# An antibody Fv against the sulfur carrier protein ThiS

ThiS is a small sulfur carrier protein of thiamine biosynthesis, represented here by a sequence from the bacterial candidate phyla.

Target sequence: MEIRLNGKVREVADGTTVRRLLDELGLHPLRVAVQRNLDIIKRDRYEAVVLQPGDTIEILTFMAGG

Starting Fv: VH: QVQLVESGGGVVQPGRSLRLSCASSGFTYDNYVMHWVRQPPGKGLEWVAFIYYVADEKYYSDSVKGRFTISRDNSKNTVYLQMNSLRAEDTALYYCARHDLTKDPDIDNVYWGQGTLVTVSS VL: EIVLTQSPSSLSASVQDRVTITCRASQVIKKWLAWFQQKPGKAPKLLIYAANKLQSGVPSRFRGSGSGTDFTLTISSLQPEDFATYYCQQLYSEVYTFGGGTKVDIK

Here is the predicted structure of the unmutated complex.
Amino acid sequence: MEIRLNGKVREVADGTTVRRLLDELGLHPLRVAVQRNLDIIKRDRYEAVVLQPGDTIEILTFMAGG
Amino acid sequence: QVQLVESGGGVVQPGRSLRLSCASSGFTYDNYVMHWVRQPPGKGLEWVAFIYYVADEKYYSDSVKGRFTISRDNSKNTVYLQMNSLRAEDTALYYCARHDLTKDPDIDNVYWGQGTLVTVSS
Amino acid sequence: EIVLTQSPSSLSASVQDRVTITCRASQVIKKWLAWFQQKPGKAPKLLIYAANKLQSGVPSRFRGSGSGTDFTLTISSLQPEDFATYYCQQLYSEVYTFGGGTKVDIK
Repeated sequence: MEIRLNGKVREVADGTTVRRLLDELGLHPLRVAVQRNLDIIKRDRYEAVVLQPGDTIEILTFMAGG
Repeated sequence: QVQLVESGGGVVQPGRSLRLSCASSGFTYDNYVMHWVRQPPGKGLEWVAFIYYVADEKYYSDSVKGRFTISRDNSKNTVYLQMNSLRAEDTALYYCARHDLTKDPDIDNVYWGQGTLVTVSS
Repeated sequence: EIVLTQSPSSLSASVQDRVTITCRASQVIKKWLAWFQQKPGKAPKLLIYAANKLQSGVPSRFRGSGSGTDFTLTISSLQPEDFATYYCQQLYSEVYTFGGGTKVDIK
């Protein structure tokens, strides 16, 4: 199925969760902010939110410590 | 030009409270995280607290949990550290550090303040 | 909390020496390790993030390596401005921790 991720079209497997998408991207689930269709997805929901065809996903991240 | 400025440090007796501030200027967006990091004189760095740009997500080191509270006021571009029940071992230079969140994981903008000194002594 | 053990705690070296500093985590932290440099009276400066990625503006003589629990910072040819204290930091867990630091002094 097809989603829009950070403004670019991306193919993902049916049933992909937000958490699985983060894992596929190599991103840390504690070091991101995720919006799905303009709604902020809370971190404790990453395993439960299943992506749908045509979803618009915005992911912001940081990689360094402080 | 972006800048972080810590303030609110001073000399206090054990058991008292202080509030530290970290004021941001020159930044143009709110998608960031803020840390407090402390360094006792002549010693190493110790991470203290973290606040995500969503104010309900906060984390604390075990050494300060229950005594310190991190918070933010977006209208003032300021992050706070409320330090209660201060102990001698809380004596340190307190830095704030900021990370901007980006869409490119290979870009990480990190900014540090100059630090504010907290001395807890009898 | 995750404990980071740095080795050595201090070392003396000459300009142009190769310097190696290690950081061992008490549990697997994958790639989520950063290295910082700190000079007296200054805020820490990020050198390396994600175990092996060089921060913008940091000289290429600095190299990070490792994953999992064992990590290394290498300075391939020590320069006068590299005499400082170096810290590793993990950002794998909700609670960040620093290593104890490694002081690099002129021999």

The site comprised the target's last strand (Glu58 to Thr61), its C-terminal tail (Phe62 to Gly66), and the neighboring stretch from His28 to Ala33, with Asn6 and Arg43 nearby. All structures and binding effects below were computed, and none is an experimental finding.

Numbering runs sequentially along each chain rather than following an antibody scheme. Binder residues are marked VH or VL, and unmarked residues belong to the target. Each round altered the incumbent, the best design up to that point.

## Contacts along the last strand and at Arg31

In round 1, VL S93Q yielded a binder predicted to grip the target less firmly than the starting design. VL Ser93, in CDR3, had hydrogen-bonded to Arg31 through its backbone. Glutamine has the same backbone, but the variant could not be placed on the target with confidence, leaving the loss unexplained.

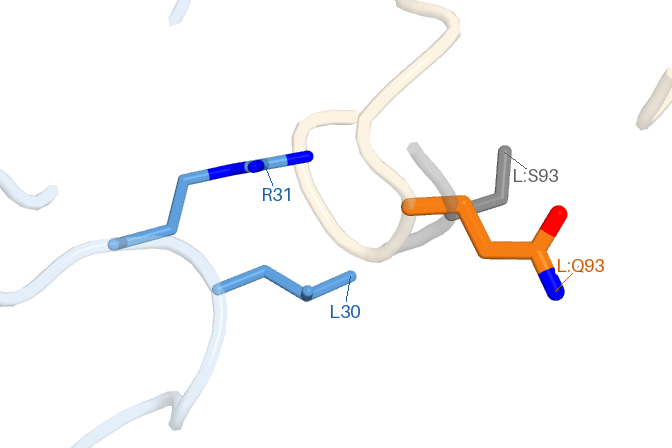
VL S93Q near target Leu30 and Arg31, overlaid on the earlier pose, with the old side chain gray, the new one orange and target residues blue. Each close-up shows one of several predicted models, with close polar atoms joined by dashes; only those that persist from model to model count as bonds in the text.

With VH N31D introduced in round 2, predicted affinity fell sharply. VH Asn31, in CDR1, had rested against Leu60, and no reliable complex emerged for the variant. A charge beside a hydrophobic residue can be costly, though any such cost might depend on its surroundings.

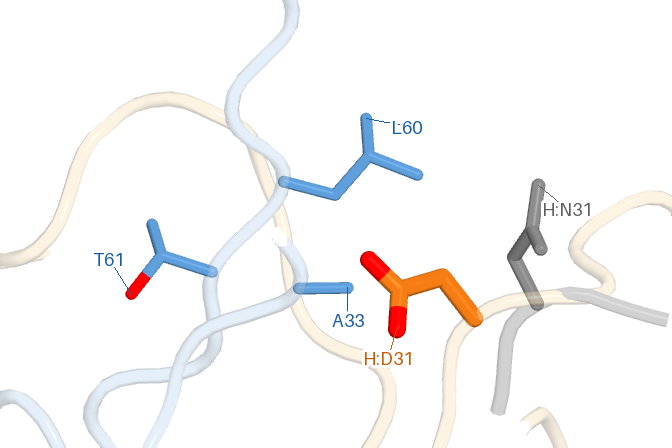
VH N31D overlaid on the earlier pose, near target Ala33, Leu60 and Thr61.

In round 3, VH P105F appeared to boost modelled binding. The CDR3 proline had only grazed Thr61 and Met63, whereas phenylalanine lay against Leu27, Ile59 and Thr61. The larger ring probably buried hydrophobic surface that proline could not reach. This variant became the incumbent.

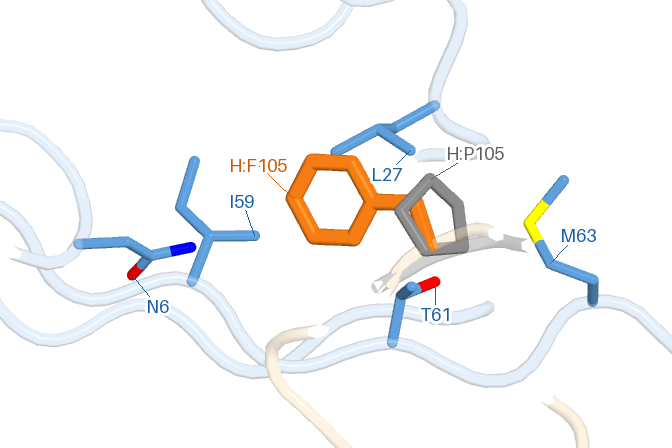
VH P105F with target Leu27, Ile59, Thr61 and Met63.

When VH N31D, VH Y59R, VH H99R and VL Y49T were applied together in round 4, binding was expected to weaken. VH Asp31 hardly reached Leu60, and VH Arg59 lost the tyrosine's hydrogen bond to Arg43. VH Arg99 still met Phe62 but gave up histidine's contacts with Ala64 and Gly65, including a backbone hydrogen bond. VL Thr49 only brushed Met63, where tyrosine had covered both Met63 and Ala64. New contacts between VL Lys31 and Gly65 apparently did not compensate, and no single swap could be blamed.

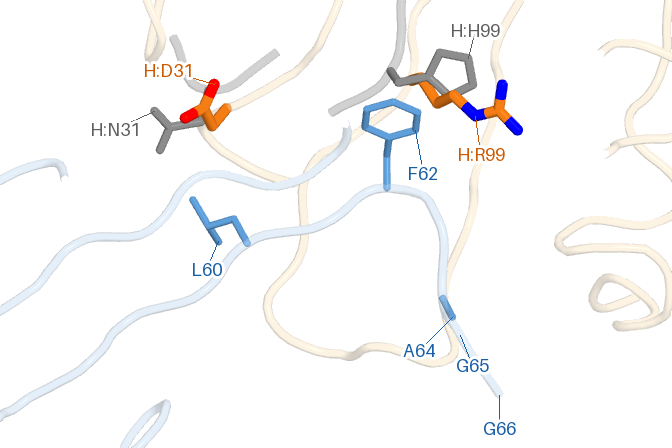
VH H99R and VH N31D with target Leu60, Phe62 and Ala64 to Gly66.

## VH CDR2 and VL CDR3

According to the prediction, VH Y52N in round 5 made the binder no better or worse at holding the target. The CDR2 tyrosine had touched Val32 and hydrogen-bonded to the backbone of Val32 and Ala33, while asparagine made no lasting contact. Those bonds therefore seemed to offer little net benefit. The swap was not kept.

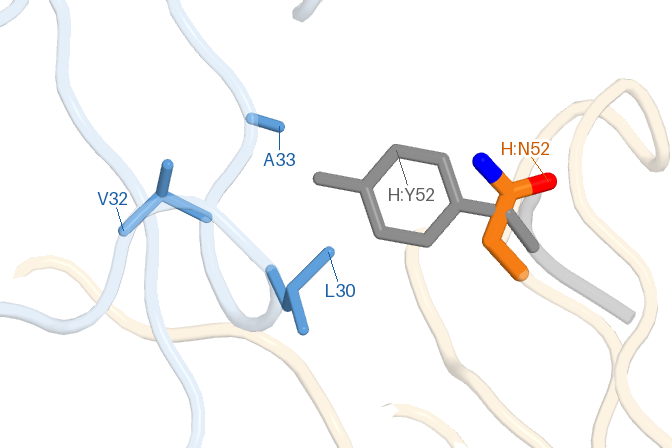
VH Y52N with target Leu30, Val32 and Ala33.

In round 6, the VL L91Y variant was predicted to bind about as well as the incumbent. Tyrosine preserved this CDR3 position's backbone bonds to His28 and Arg31, shifted its packing from Arg31, Ala64 and Gly65 to His28, Met63 and Ala64, and bonded to the Met63 backbone. Elsewhere, a salt bridge from VH Asp56 to Lys42 was among the contacts lost. Gains and losses may have cancelled, and leucine stayed.

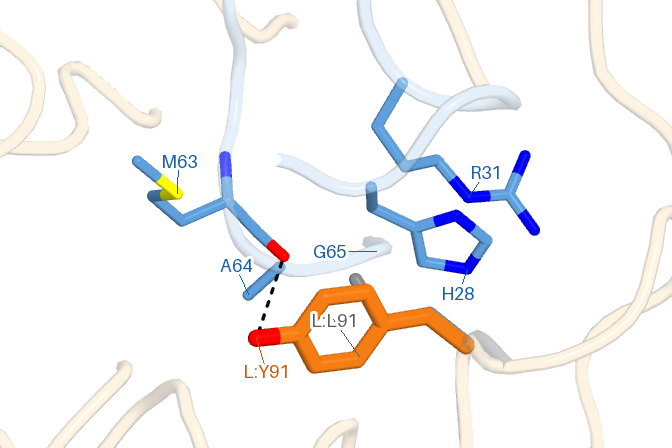
VL L91Y with target His28, Arg31 and Met63 to Gly65.

Round 7 combined VH Y59R, VH L101Y, VL Y49R and VL Y96Q, yielding a binder predicted to grip far less firmly than the incumbent. No dependable structure was obtained. The original residues had contacted, respectively, Arg43, Leu60 to Phe62, Met63 and Ala64, and Arg31 and Gly65. Disturbing so much packing while adding positive charge to face an arginine-bearing site was a plausible cause.

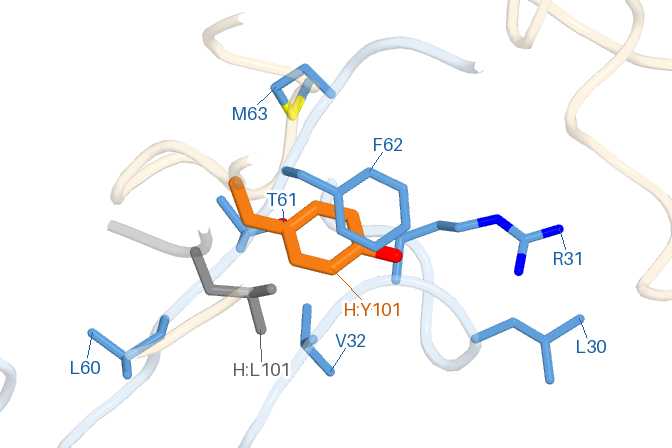
VH L101Y overlaid on the earlier pose, with target Leu30 to Val32 and Leu60 to Met63.

With VH F50R, VH Y52F, VH Y53F and VL S93T introduced in round 8, computed affinity held roughly steady. VH Phe52 exchanged the tyrosine's hydrogen bonds for broader packing on Arg31, Val32, Ala33 and Phe62. However, VH Arg50 lost the contact with Phe62, VH Phe53 lost that with Ala33, and VL Thr93 merely skimmed Leu30 in place of the bond to Arg31. Opposing effects may have balanced, and the set was discarded.

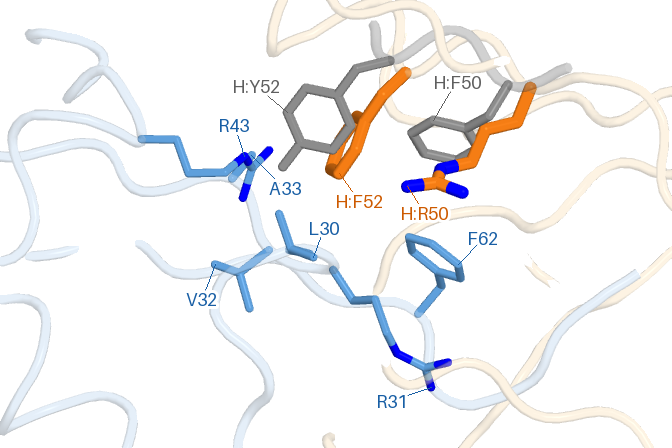
VH Y52F and VH F50R with target Leu30 to Ala33, Arg43 and Phe62.

In round 9, VH Y52F alone appeared to improve predicted binding. Without the hydroxyl, the ring gave up its backbone bonds and lay against Arg31, Val32 and Phe62, although the Lys42 salt bridge disappeared. Since asparagine had been neutral here, the position seemed to reward nonpolar packing more than hydrogen bonding. The swap was carried forward.

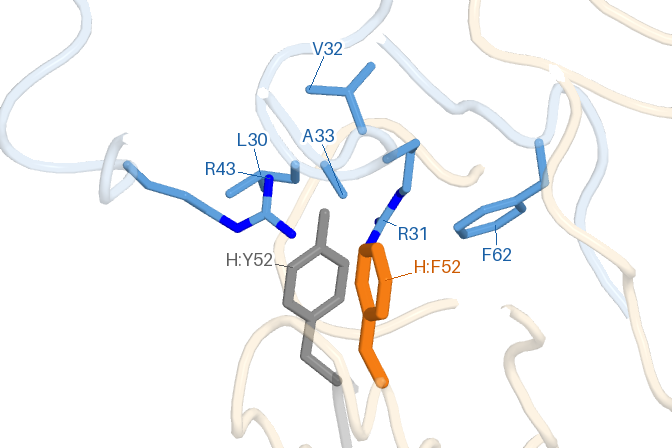
VH Y52F with target Arg31, Val32, Ala33 and Phe62.

## The two CDR3 loops

When VH K103S, VH F105P, VH D108E and VL L91N were applied in round 10, binding was expected to weaken greatly, and the modelled placement was uncertain. The set removed the lysine that paired with Glu58 and the phenylalanine that covered Leu25, Leu27, Ile59 and Thr61. It also lengthened the aspartate bonded to the backbone of Met63 and Ala64, and made the leucine beside Ala64 polar. Only the return to proline had separate evidence against it, from round 3.

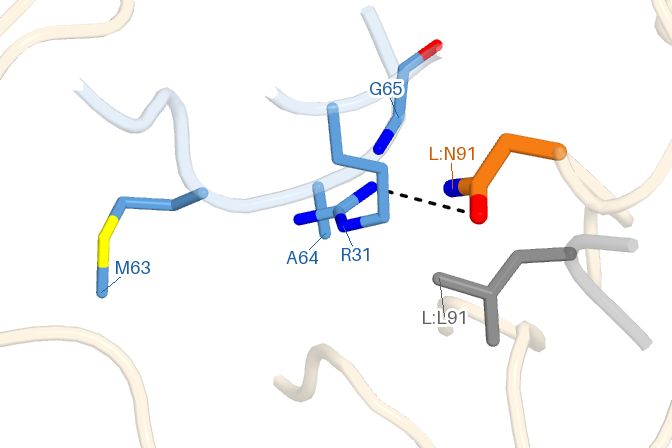
VL L91N with target Arg31 and Met63 to Gly65.

According to the prediction, VL Y96F in round 11 made the binder better at holding the target. The ring lost its hydrogen bond to Arg31, stayed against Arg31 and Gly65, and added Phe62. VH His99 also gained a bond to the Ala64 backbone. As at VH position 52, a purely nonpolar ring seemed to suit the surroundings of Phe62. This design became the incumbent.

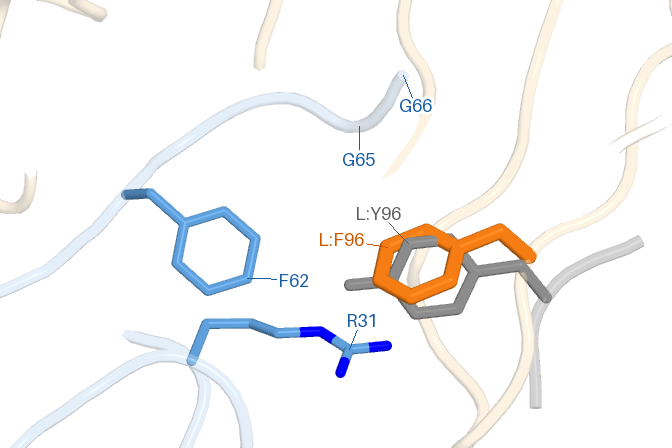
VL Y96F with target Arg31, Phe62, Gly65 and Gly66.

The round 12 variant, carrying VH N31D, VH H99N, VH T102L and VL L91M, was predicted to bind more tightly than the incumbent. VL Met91 kept its backbone bonds and extended its packing from Ala64 to Arg31, Phe62 and Met63, as a flexible nonpolar chain can. VH Asn99 packed less than histidine but retained the bonds to the Ala64 and Gly65 backbone. VH Leu102 preserved the main-chain bond with Thr61, and VH Asp31 still touched Leu60. All four were kept, though none could be credited individually. The contacts did not explain why aspartate, so damaging in round 2, was accommodated here.

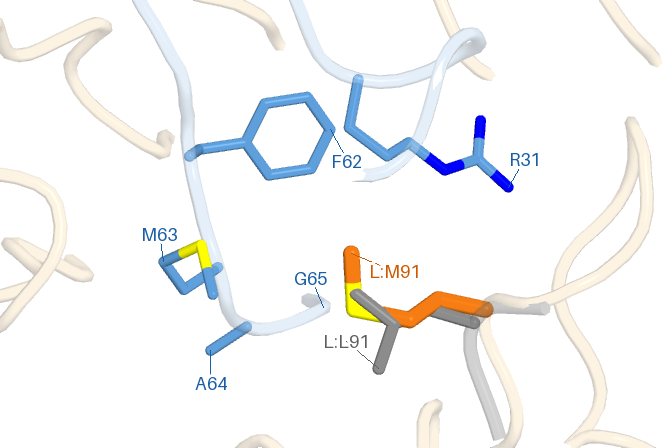
VL L91M with target Arg31 and Phe62 to Gly65.

In round 13, VH N99T yielded a binder predicted to grip less firmly than the incumbent. Threonine still met Phe62 but lost the hydrogen bonds to Ala64 and Gly65, probably because its shorter side chain could not reach them. Arginine had likewise failed to bond there, suggesting a need for a polar group at the appropriate distance.

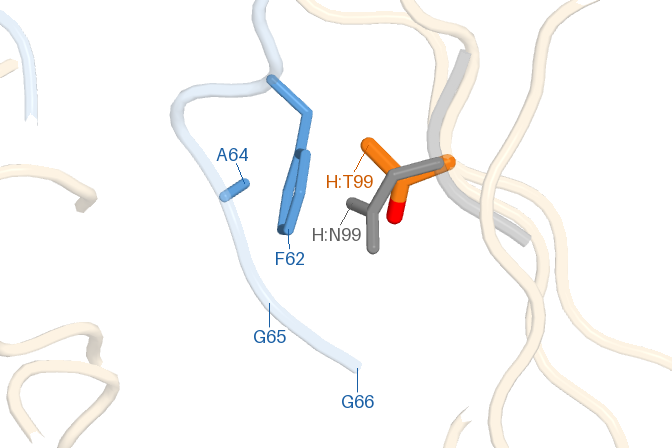
VH N99T with target Phe62 and Ala64 to Gly66.

With VH L102Y introduced in round 14, predicted affinity was essentially unchanged. Like threonine and leucine before it, tyrosine engaged Thr61 only through the main chain, which probably explained the tolerance. Leucine was retained.

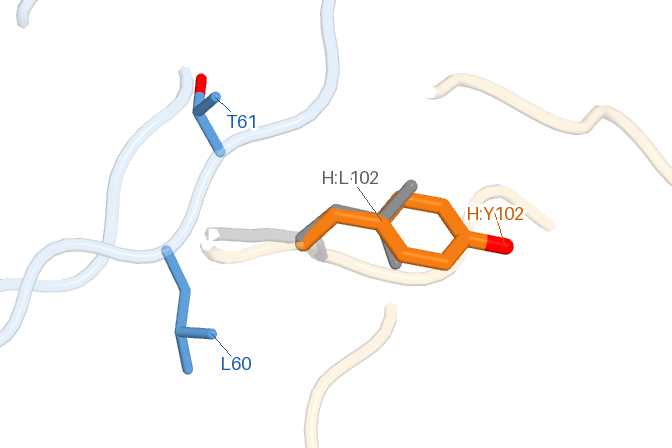
VH L102Y with target Leu60 and Thr61.

## Residues lining the C-terminal segment

In round 15, VH L101N, VH L102I, VH F105T and VL Y49G together appeared to compromise modelled binding severely. The variant had no convincing placement. Beyond the conservative change at VH position 102, the swaps stripped nonpolar cover from Leu60 to Phe62, the patch around Leu27 and Ile59, and Met63 and Ala64. That combined loss was the likely cause.

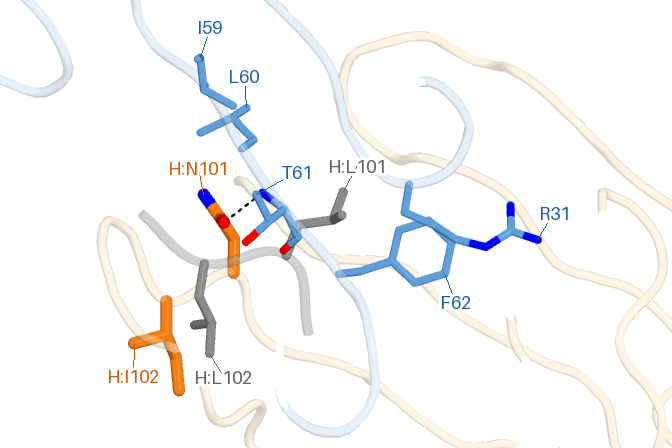
VH L101N and VH L102I with target Arg31 and Ile59 to Phe62.

When VL Q89H was applied in round 16, binding was expected to persist about unchanged. Histidine reproduced this CDR3 glutamine's contact with Gly65 and its bond to the Gly66 backbone, and also packed against Gly66. VH Asn99, however, lost its bond to Gly65, perhaps offsetting the gain. Glutamine stayed.

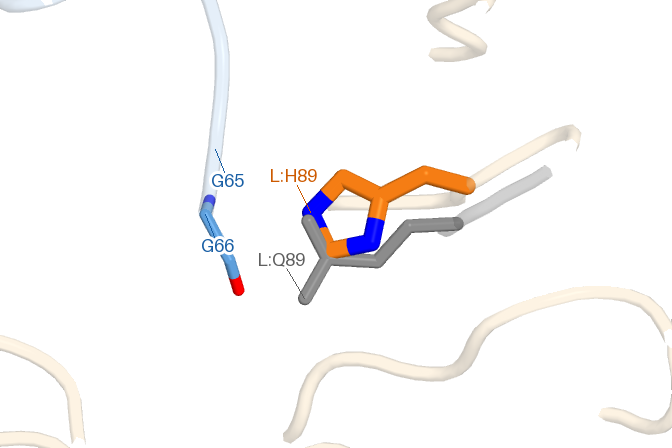
VL Q89H with target Gly65 and Gly66.

According to the prediction, VH V33M in round 17 made the binder much worse at holding the target. The CDR1 valine had sat against Phe62, and the longer methionine may have crowded it. Without a trustworthy structure of the variant, this remained an inference.

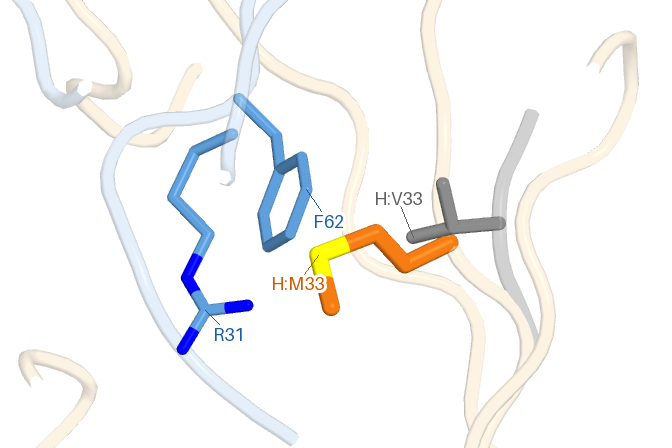
VH V33M overlaid on the earlier pose, near target Arg31 and Phe62.

## The assembled interface

The best design was that of round 12, with a confidently modelled interface and far better predicted binding than the start. It carried VH N31D, Y52F, H99N, T102L and P105F, and VL L91M and Y96F.

Final Fv: VH: QVQLVESGGGVVQPGRSLRLSCASSGFTYDDYVMHWVRQPPGKGLEWVAFIFYVADEKYYSDSVKGRFTISRDNSKNTVYLQMNSLRAEDTALYYCARNDLLKDFDIDNVYWGQGTLVTVSS VL: EIVLTQSPSSLSASVQDRVTITCRASQVIKKWLAWFQQKPGKAPKLLIYAANKLQSGVPSRFRGSGSGTDFTLTISSLQPEDFATYYCQQMYSEVFTFGGGTKVDIK

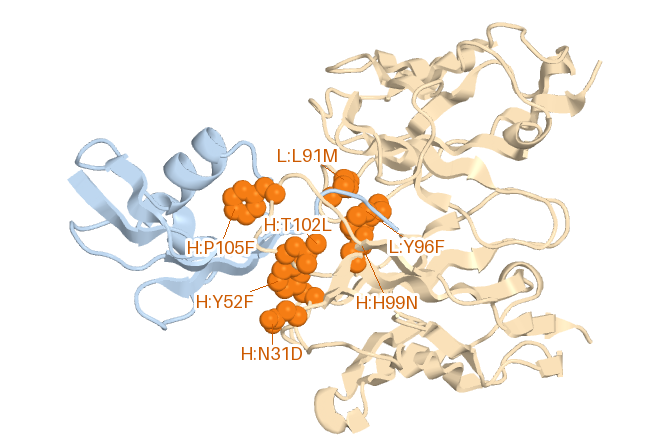
The final complex, with the target pale blue, the binder pale orange and side chains that differ from the start as orange spheres.

The predictions favored nonpolar packing across the target's last strand and tail. Phenylalanine was preferred at VH 105, against Leu25, Leu27, Ile59 and Thr61, and outperformed tyrosine at VH 52 and VL 96, near Val32 and Phe62. VH Val33, VH Leu101, VL Tyr49 and VL Met91 completed the cover from Leu60 to Ala64, although only the valine's importance was shown by a lone swap.

The tail's exposed backbone appeared to want well-placed polar partners: asparagine rather than threonine at VH 99, aspartate at VH 108, and glutamine or histidine at VL 89. Salt bridges from VH Lys103 to Glu58 and VH Glu57 to Arg43 persisted but were not tested alone, while VH 102 accepted varied side chains. The predictions argued against methionine at VH 33, glutamine at VL 93, aspartate at VH 31 as an isolated change, and replacing several packing residues at once with small or polar ones.